The target was a DUF551 domain-containing protein from Burkholderia.

Target sequence: MRTERELFEQWWFRDTPSEYRADVVNQVRDQDGYVRGTRVAAAWDGWQGARKSQNWIRTSQHCPTRLDADQALNVLAWTHGGFAVVARFDDVANAQSGYTHWIPLPSAPEN

Starting minibinder: SDDLSDEERVEDAADKLIDLLDAPRRTNDTDPAAIRRVKELIARFLEHLFERGGLPDPERALAKMREQDLDDVERGLEDILILLREQLRQ

Structure prediction before any mutation:
């Protein structure tokens, strides 16, 4: 299992030579983040902000409606089994369906 | 991904090089071994940027960096980045 930080570091340092990437990362890490004022710290803040803008919504608090769904009537749903699936909004809204959370799917790509 | 343009690769490397210089200064890390590791990583990054025509004599560049403080290393790096950006425009 890879952490959110590991995914971010794979992306941010993707062009850093692999033989020295871990050493580069270690020079800029500070506690649970990165040295304040560095470019990687600002990028990490942006990464986390983008992830938090897609916060999972509990079905027990708010069920999805058609306005939350894409043109195929789907949302991204989290199952009780611990993984995400694409599912119809009305199935996710059904308490018997075994979905605990949902978020809207991203808009379709242009062209 | 391996599809960065040359310009994007230089700016990607510049982001990392600037952070390597800034991190010890922002944390007030004066440990000589830590500063030497930073200088070595800077030299390795510069070699990466110049893969085919990389730094002439990288061992001499590292020896020079060992004698310089990080402000002097920063000025040298800034000059190198200016030259690289100018070469890519041509």
């Amino acid at each position: 299992m890879r952490t959110e930080r590991e995914l971010f570091e794979q992306w941010w340092f993707r062009d850093t030579p692999s033989e020295y990437r871990a050493d580069v990362v270690n020079q800029v890490r500070d506690q649970d983040g990165y040295v304040r004022g560095t470019r990687v710290a600002a990028a990490w803040d942006g990464w986390q902000g983008a992830r938090k803008s897609q916060n999972w919504i509990r079905t027990s608090q708010h069920c999805p409606t058609r306005l939350d769904a894409d043109q195929a009537l789907n949302v991204l749903a989290w199952t009780h089994g611990g993984f995400a699936v694409v599912a119809r909004f009305d199935d996710v809204a059904n308490a018997q369906s075994g979905y605990t959370h949902w978020i809207p799917l991203p808009s379709a790509p242009e062209n | 991904s391996d599809d960065l343009s040359d310009e994007e690769r230089v700016e990607d490397a510049a982001d990392k090089l600037i952070d390597l210089l800034d991190a010890p200064r922002r944390t007030n890390d004066t440990d000589p071994a830590a500063i030497r590791r930073v200088k070595e990583l800077i030299a390795r990054f510069l070699e990466h940027l110049f893969e085919r025509g990389g730094l002439p004599d990288p061992e001499r560049a590292l020896a020079k960096m060992r004698e310089q403080d990080l402000d002097d290393v920063e000025r040298g790096l800034e000059d190198i980045l200016i030259l690289l950006r100018e070469q890519l425009r041509q």

Every structure and binding change here came from a prediction model's view of each variant's interface, not from measurement.

The first design combined p.Arg9Thr and p.Ala23Asp, and predicted affinity fell sharply. On the binder's first helix, Arg9 had formed a salt bridge with target Asp15, while Ala23 had rested against target Val28 and Val35. The model could not place the variant reliably. Losing an ion pair and pushing a charge between two valines were both plausible causes, and the starting design remained the current lead.

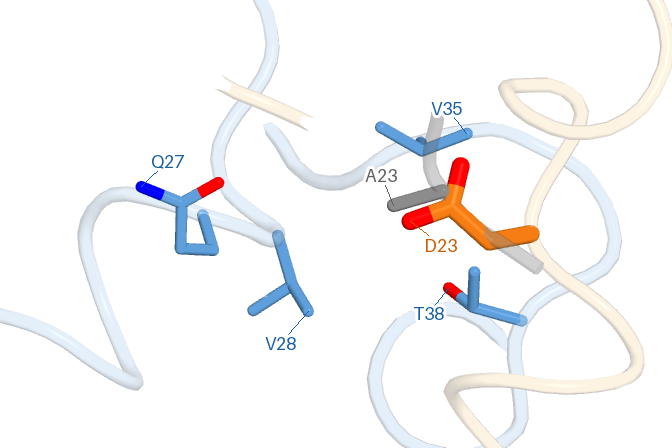
The p.Ala23Asp swap, overlaid on the earlier pose near target Gln27, Val28, Val35 and Thr38, with the old side chain gray, the new one orange and target residues blue. Here and below, any dashes link polar atoms that lie close in one sampled model; the text follows the consensus of the predictions, so the two can differ.

With p.Ala34His and p.Val38Tyr, computed binding went far down. Both positions, on the binder's second helix, had only grazed target Gln27. No dependable binding mode emerged, and such faint contacts did not explain why, though the larger rings may have lacked room.

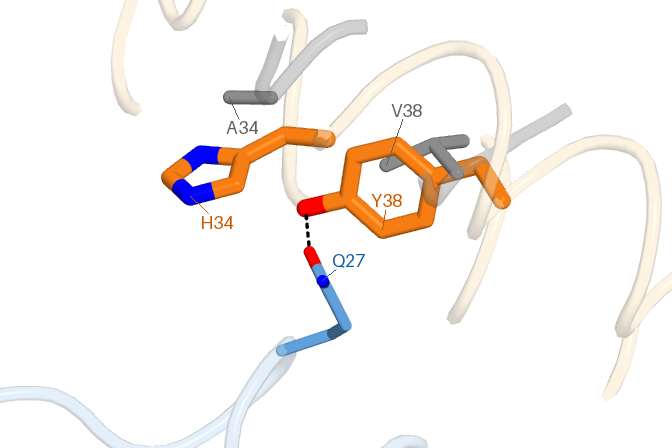
The p.Val38Tyr and p.Ala34His swaps beside target Gln27.

Next came p.Asp12Asn with p.Arg37Lys, and predicted binding was reduced. Binder Asp12 had sat near the like charge of target Asp15, and asparagine made a hydrogen bond there instead. Lys37 formed a salt bridge with target Asp23, where arginine had merely brushed target Gln27, and binder Phe45 gained a backbone hydrogen bond with target Tyr20. These changes looked favorable and did not account for the decline. Neither swap was kept.

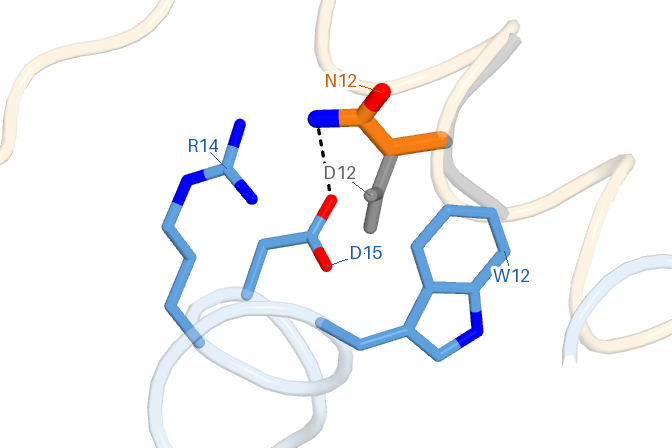
The p.Asp12Asn swap with target Trp12, Arg14 and Asp15.

The pair p.Ala23Leu and p.Arg44Phe was expected to reduce affinity greatly. Binder Arg44, on the second helix, had lain against target Tyr20, and the variant's docking was too uncertain to show what replaced that contact. Leucine matched the nonpolar character of target Val28 and Val35, so if position 23 was responsible, size was the likely problem.

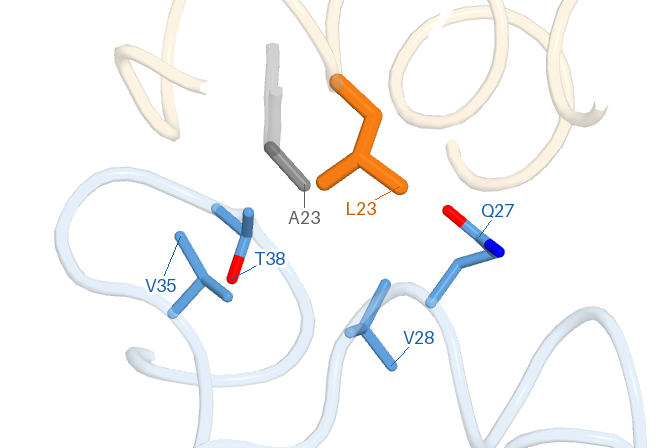
The p.Ala23Leu swap among target Gln27, Val28, Val35 and Thr38.

A design carrying p.Thr27Glu and p.Leu41Met was far inferior by the score. Binder Thr27 had touched target Val35, and binder Leu41 had nestled among target Tyr20, Asp23, Val24 and Gln27. No trustworthy complex was obtained. Glutamate may have been unwelcome beside a valine, or flexible methionine may have filled the site less snugly than branched leucine.

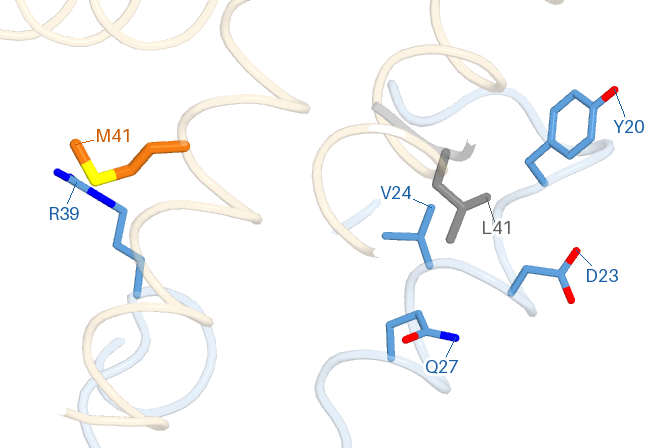
The p.Leu41Met swap, overlaid on the earlier pose, with target Tyr20, Asp23, Val24, Gln27 and Arg39.

Predicted affinity decreased steeply with p.Leu20Arg and p.Arg44Asn. Leu20, on the binder's first helix, had leaned on target Gln27, and the variant had no well-defined position on the target. A long, charged arginine might have fitted poorly in leucine's place, while asparagine was perhaps too short to cover target Tyr20.

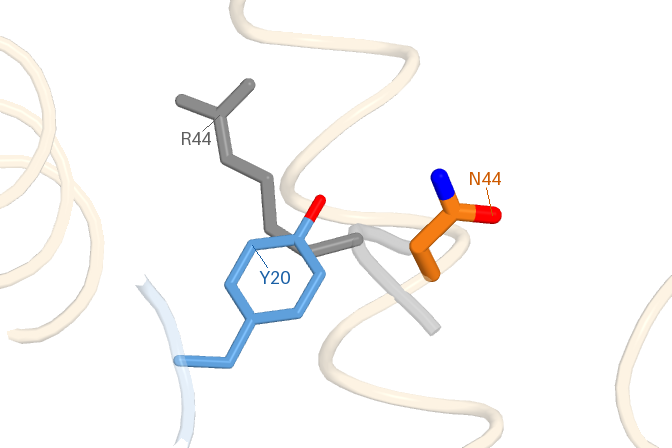
The p.Arg44Asn swap next to target Tyr20.

For p.Asp15Glu together with p.Arg37Leu, predicted binding was much reduced. The binder's own Asp15 had contacted target Trp12 and Arg39, forming a salt bridge with the latter, whereas binder Arg37 had been peripheral. The new arrangement could not be resolved. Glutamate preserved the charge but added a carbon, so the ion pair may have required a precise reach, although the leucine could also have been the cause.

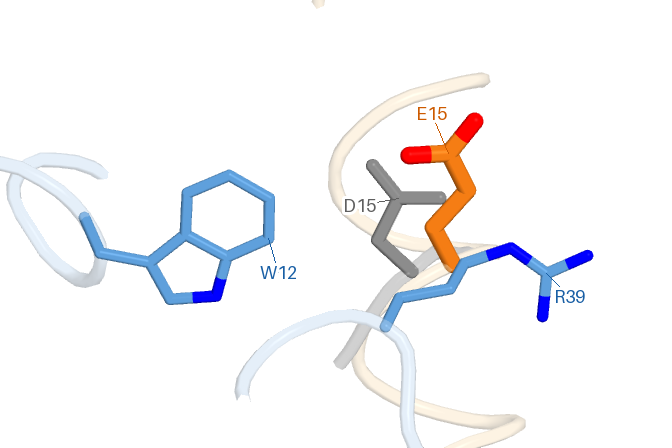
The p.Asp15Glu swap with target Trp12 and Arg39.

The swaps p.Arg9Asn and p.Asp15Asn sent computed binding down heavily. Together they removed the charges that had paired with target Asp15 and Arg39, and the modelled complex became unreliable. Asparagine has nearly the shape of aspartate, which suggested that shape alone might not suffice at binder position 15, but the change at position 9 clouded that reading.

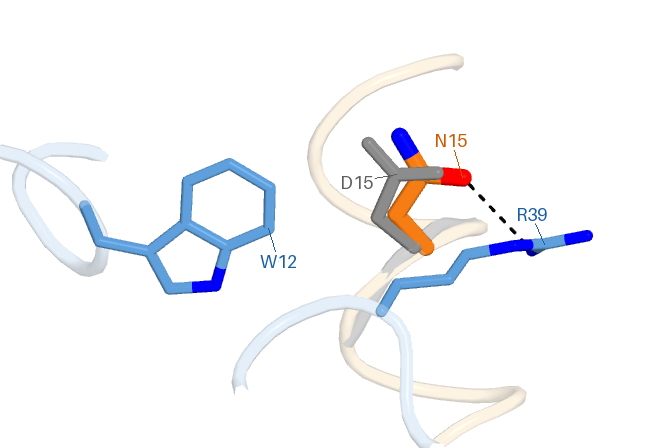
The p.Asp15Asn swap with target Trp12 and Arg39.

When p.Lys16Tyr was joined with p.Phe45Ser, predicted affinity dropped a long way. Binder Lys16 had lain along target Trp12 and Phe13 and hydrogen-bonded to the Trp12 backbone. Binder Phe45, on the second helix, had covered target Thr16 and Val24. The variant found no convincing placement. Tyrosine probably could not mimic lysine's slender chain and terminal amine, and serine offered little of the surface of a ring.

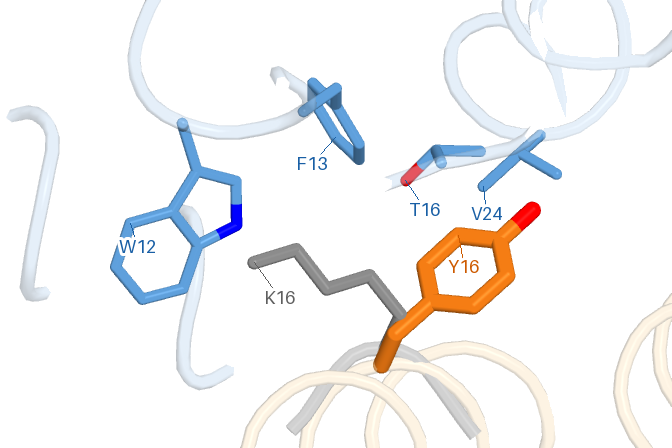
The p.Lys16Tyr swap, overlaid on the earlier pose, near target Trp12, Phe13, Thr16 and Val24.

Introducing p.Leu20Glu and p.Ala23Lys gave a design that scored far below the current lead, still the starting sequence. Both swaps put charges where nonpolar side chains had met target Gln27, Val28 and Val35, and the pose was again uncertain. Aspartate, leucine and lysine at binder position 23 had now all accompanied large predicted losses, consistent with a space suited to alanine, though none was tested alone.

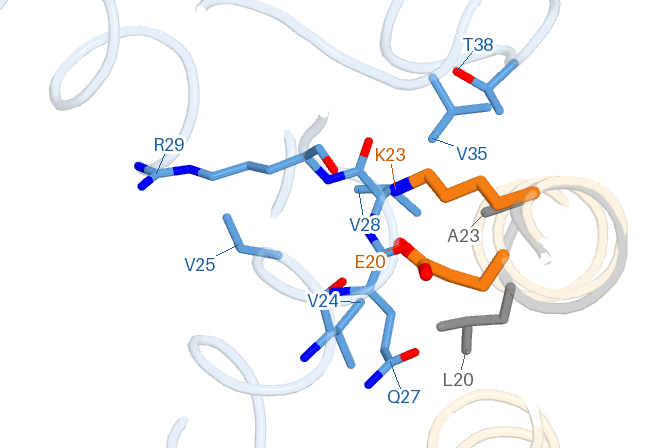
The p.Ala23Lys and p.Leu20Glu swaps, overlaid on the earlier pose, near target Val24, Gln27, Val28 and Val35.

With p.Asp12Leu and p.Ile18Phe, both on the first helix, predicted affinity increased. Leu12 removed the like-charge encounter with target Asp15 and settled against that residue and target Arg14. Phe18 kept isoleucine's contact with target Arg39, offering a ring of the kind that often pairs well with arginine. Binder Ala13 gained a backbone hydrogen bond with target Asp15, and binder Lys16 gained a salt bridge to it, while binder Leu41 lost touch with target Tyr20 and binder Phe45 with target Val24.

The earlier asparagine design had also removed the charge at position 12 without a predicted benefit, so leucine's packing, the new ring or both may have mattered. This design became the current lead.

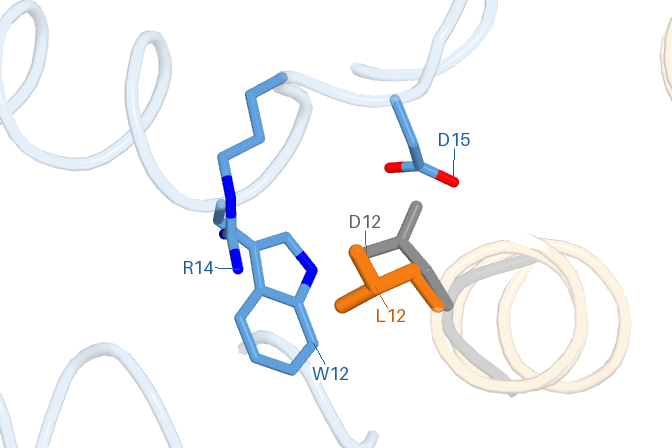
The p.Asp12Leu swap with target Trp12, Arg14 and Asp15.

On that background, p.Asp2Pro and p.Phe45Tyr were made, and computed binding went up. Position 2, in the binder's opening loop, had no lasting contact with the target before or after. Tyr45 retained phenylalanine's contacts with target Thr16 and Tyr20 and added hydrogen bonds to target Asp15 and Thr16. A hydroxyl reaching a polar loop was the natural explanation, though an indirect effect of proline could not be excluded. Both swaps were carried into the current lead.

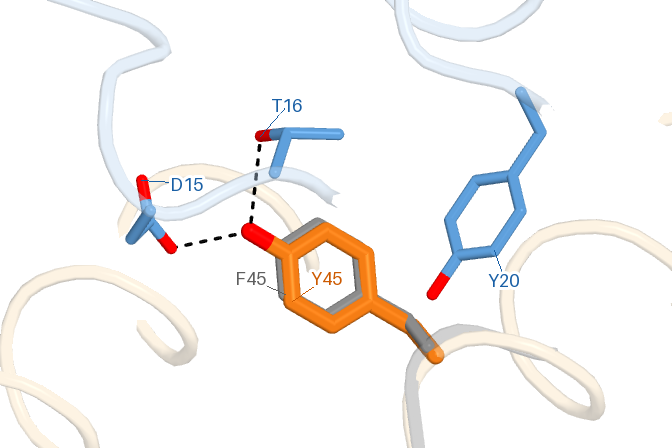
The p.Phe45Tyr swap with target Asp15, Thr16 and Tyr20.

The combination of p.Asp19Glu and p.Leu20Phe was expected to reduce affinity severely. On the binder's first helix, Asp19 had lain against target Thr38 and Arg39 and hydrogen-bonded to the backbone of Arg39 and Val40, at the start of a target helix. Binder Leu20 by then touched target Val24 as well as Gln27. The variant could not be docked with confidence. Backbone groups cannot readily move to meet a longer side chain, so glutamate may have overshot, or phenylalanine may have crowded its site.

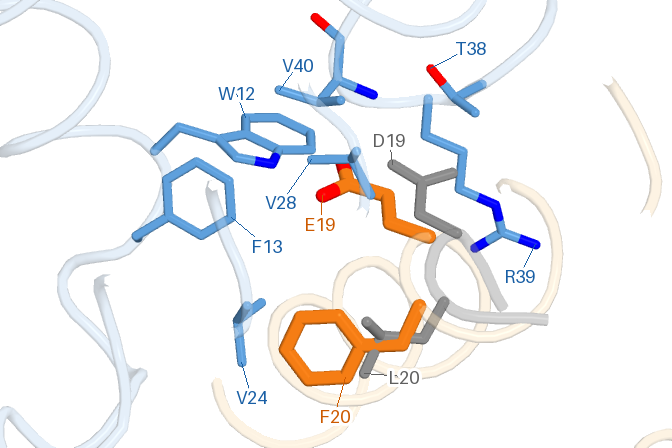
The p.Asp19Glu and p.Leu20Phe swaps, overlaid on the earlier pose, near target Val24, Thr38, Arg39 and Val40.

After p.Leu4Phe and p.Arg44Lys, predicted binding was essentially unchanged. In the binder's opening loop, Phe4 reached target Arg14 as well as the Asp15 that leucine had touched. Lys44 stayed against target Tyr20 and added a backbone hydrogen bond with it. A long, basic residue seemed adequate there, but the extra contacts brought no clear gain, and the current lead stood.

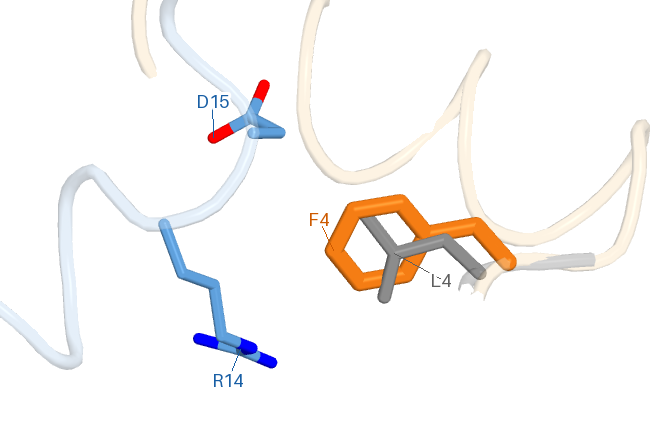
The p.Leu4Phe swap beside target Arg14 and Asp15.

Pairing p.Asp3Asn with p.Arg26Val lowered predicted affinity drastically. Asp3, in the binder's opening loop, had made no persistent target contact, while binder Arg26, on the first helix, had stretched over target Val35 and Gly37. With no credible pose for the variant, the effects of the two swaps could not be separated.

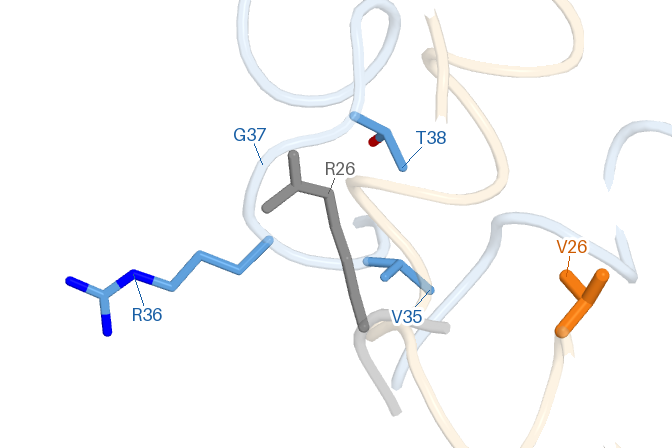
The p.Arg26Val swap, overlaid on the earlier pose, with target Val35, Arg36, Gly37 and Thr38.

A design with p.Arg26Val and p.Glu67Ala scored about level with the current lead and was not adopted. Val26 kept the contact with target Val35 but no longer reached Gly37, and binder Ala23 lost its contact with target Val28. Position 67, on the binder's third helix, did not engage the target in either form. Valine could therefore be tolerated at position 26, which pointed to p.Asp3Asn, or that particular pairing, as the source of the preceding loss. The contacts did not explain such an effect.

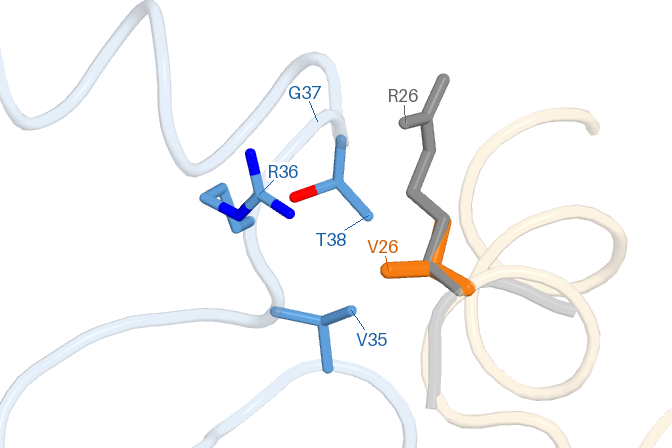
The p.Arg26Val swap with target Val35, Arg36, Gly37 and Thr38.

With p.Leu12Met and p.Leu20His, computed binding went down markedly. Binder Leu12 had rested on target Arg14 and Asp15, and binder Leu20 on target Val24 and Gln27. The variant's placement was doubtful. Methionine was the milder change, and arginine, glutamate, phenylalanine and histidine at position 20 had all appeared in much poorer designs. That suggested a need for leucine's shape and nonpolar surface, although each had come with a second swap.

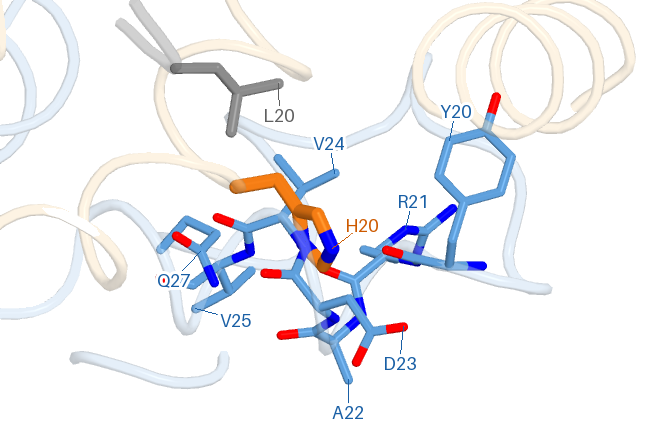
The p.Leu20His swap, overlaid on the earlier pose, near target Tyr20, Asp23, Val24 and Gln27.

The best design overall carried p.Asp2Pro, p.Asp12Leu, p.Ile18Phe and p.Phe45Tyr. Its predicted binding was improved over the start, and its interface was modelled with confidence.

Final sequence: SPDLSDEERVELAADKLFDLLDAPRRTNDTDPAAIRRVKELIARYLEHLFERGGLPDPERALAKMREQDLDDVERGLEDILILLREQLRQ

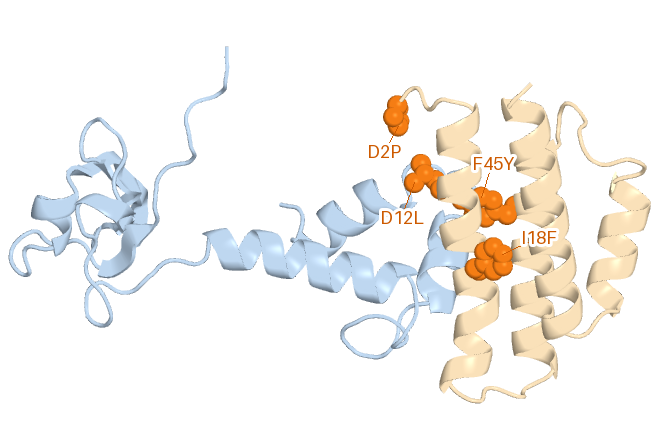
The whole final complex, with the target pale blue, the binder pale orange and side chains that differ from the start as orange spheres.

The predictions favored a binder whose first helix carried most of the interface, with short acids at positions 15 and 19 meeting target Arg39 and the backbone beside it, and Lys16 reaching target Trp12, Phe13 and Asp15. They favored Leu12 against target Arg14 and Asp15, together with Phe18 against target Arg39. Along target Val24, Gln27, Val28 and Val35, the preferred binder side chains were leucines at 20 and 41, a small alanine at 23 and threonine at 27. The second helix did best with Tyr45 hydrogen-bonding to target Asp15 and Thr16, and either arginine or lysine at 44 suited target Tyr20.

Since swaps always came in pairs, these preferences remained inferences. The predictions argued against lengthening or neutralizing the acid at binder position 15, lengthening the one at 19, adding charge or bulk at 20 and 23, or giving up the ring at 45.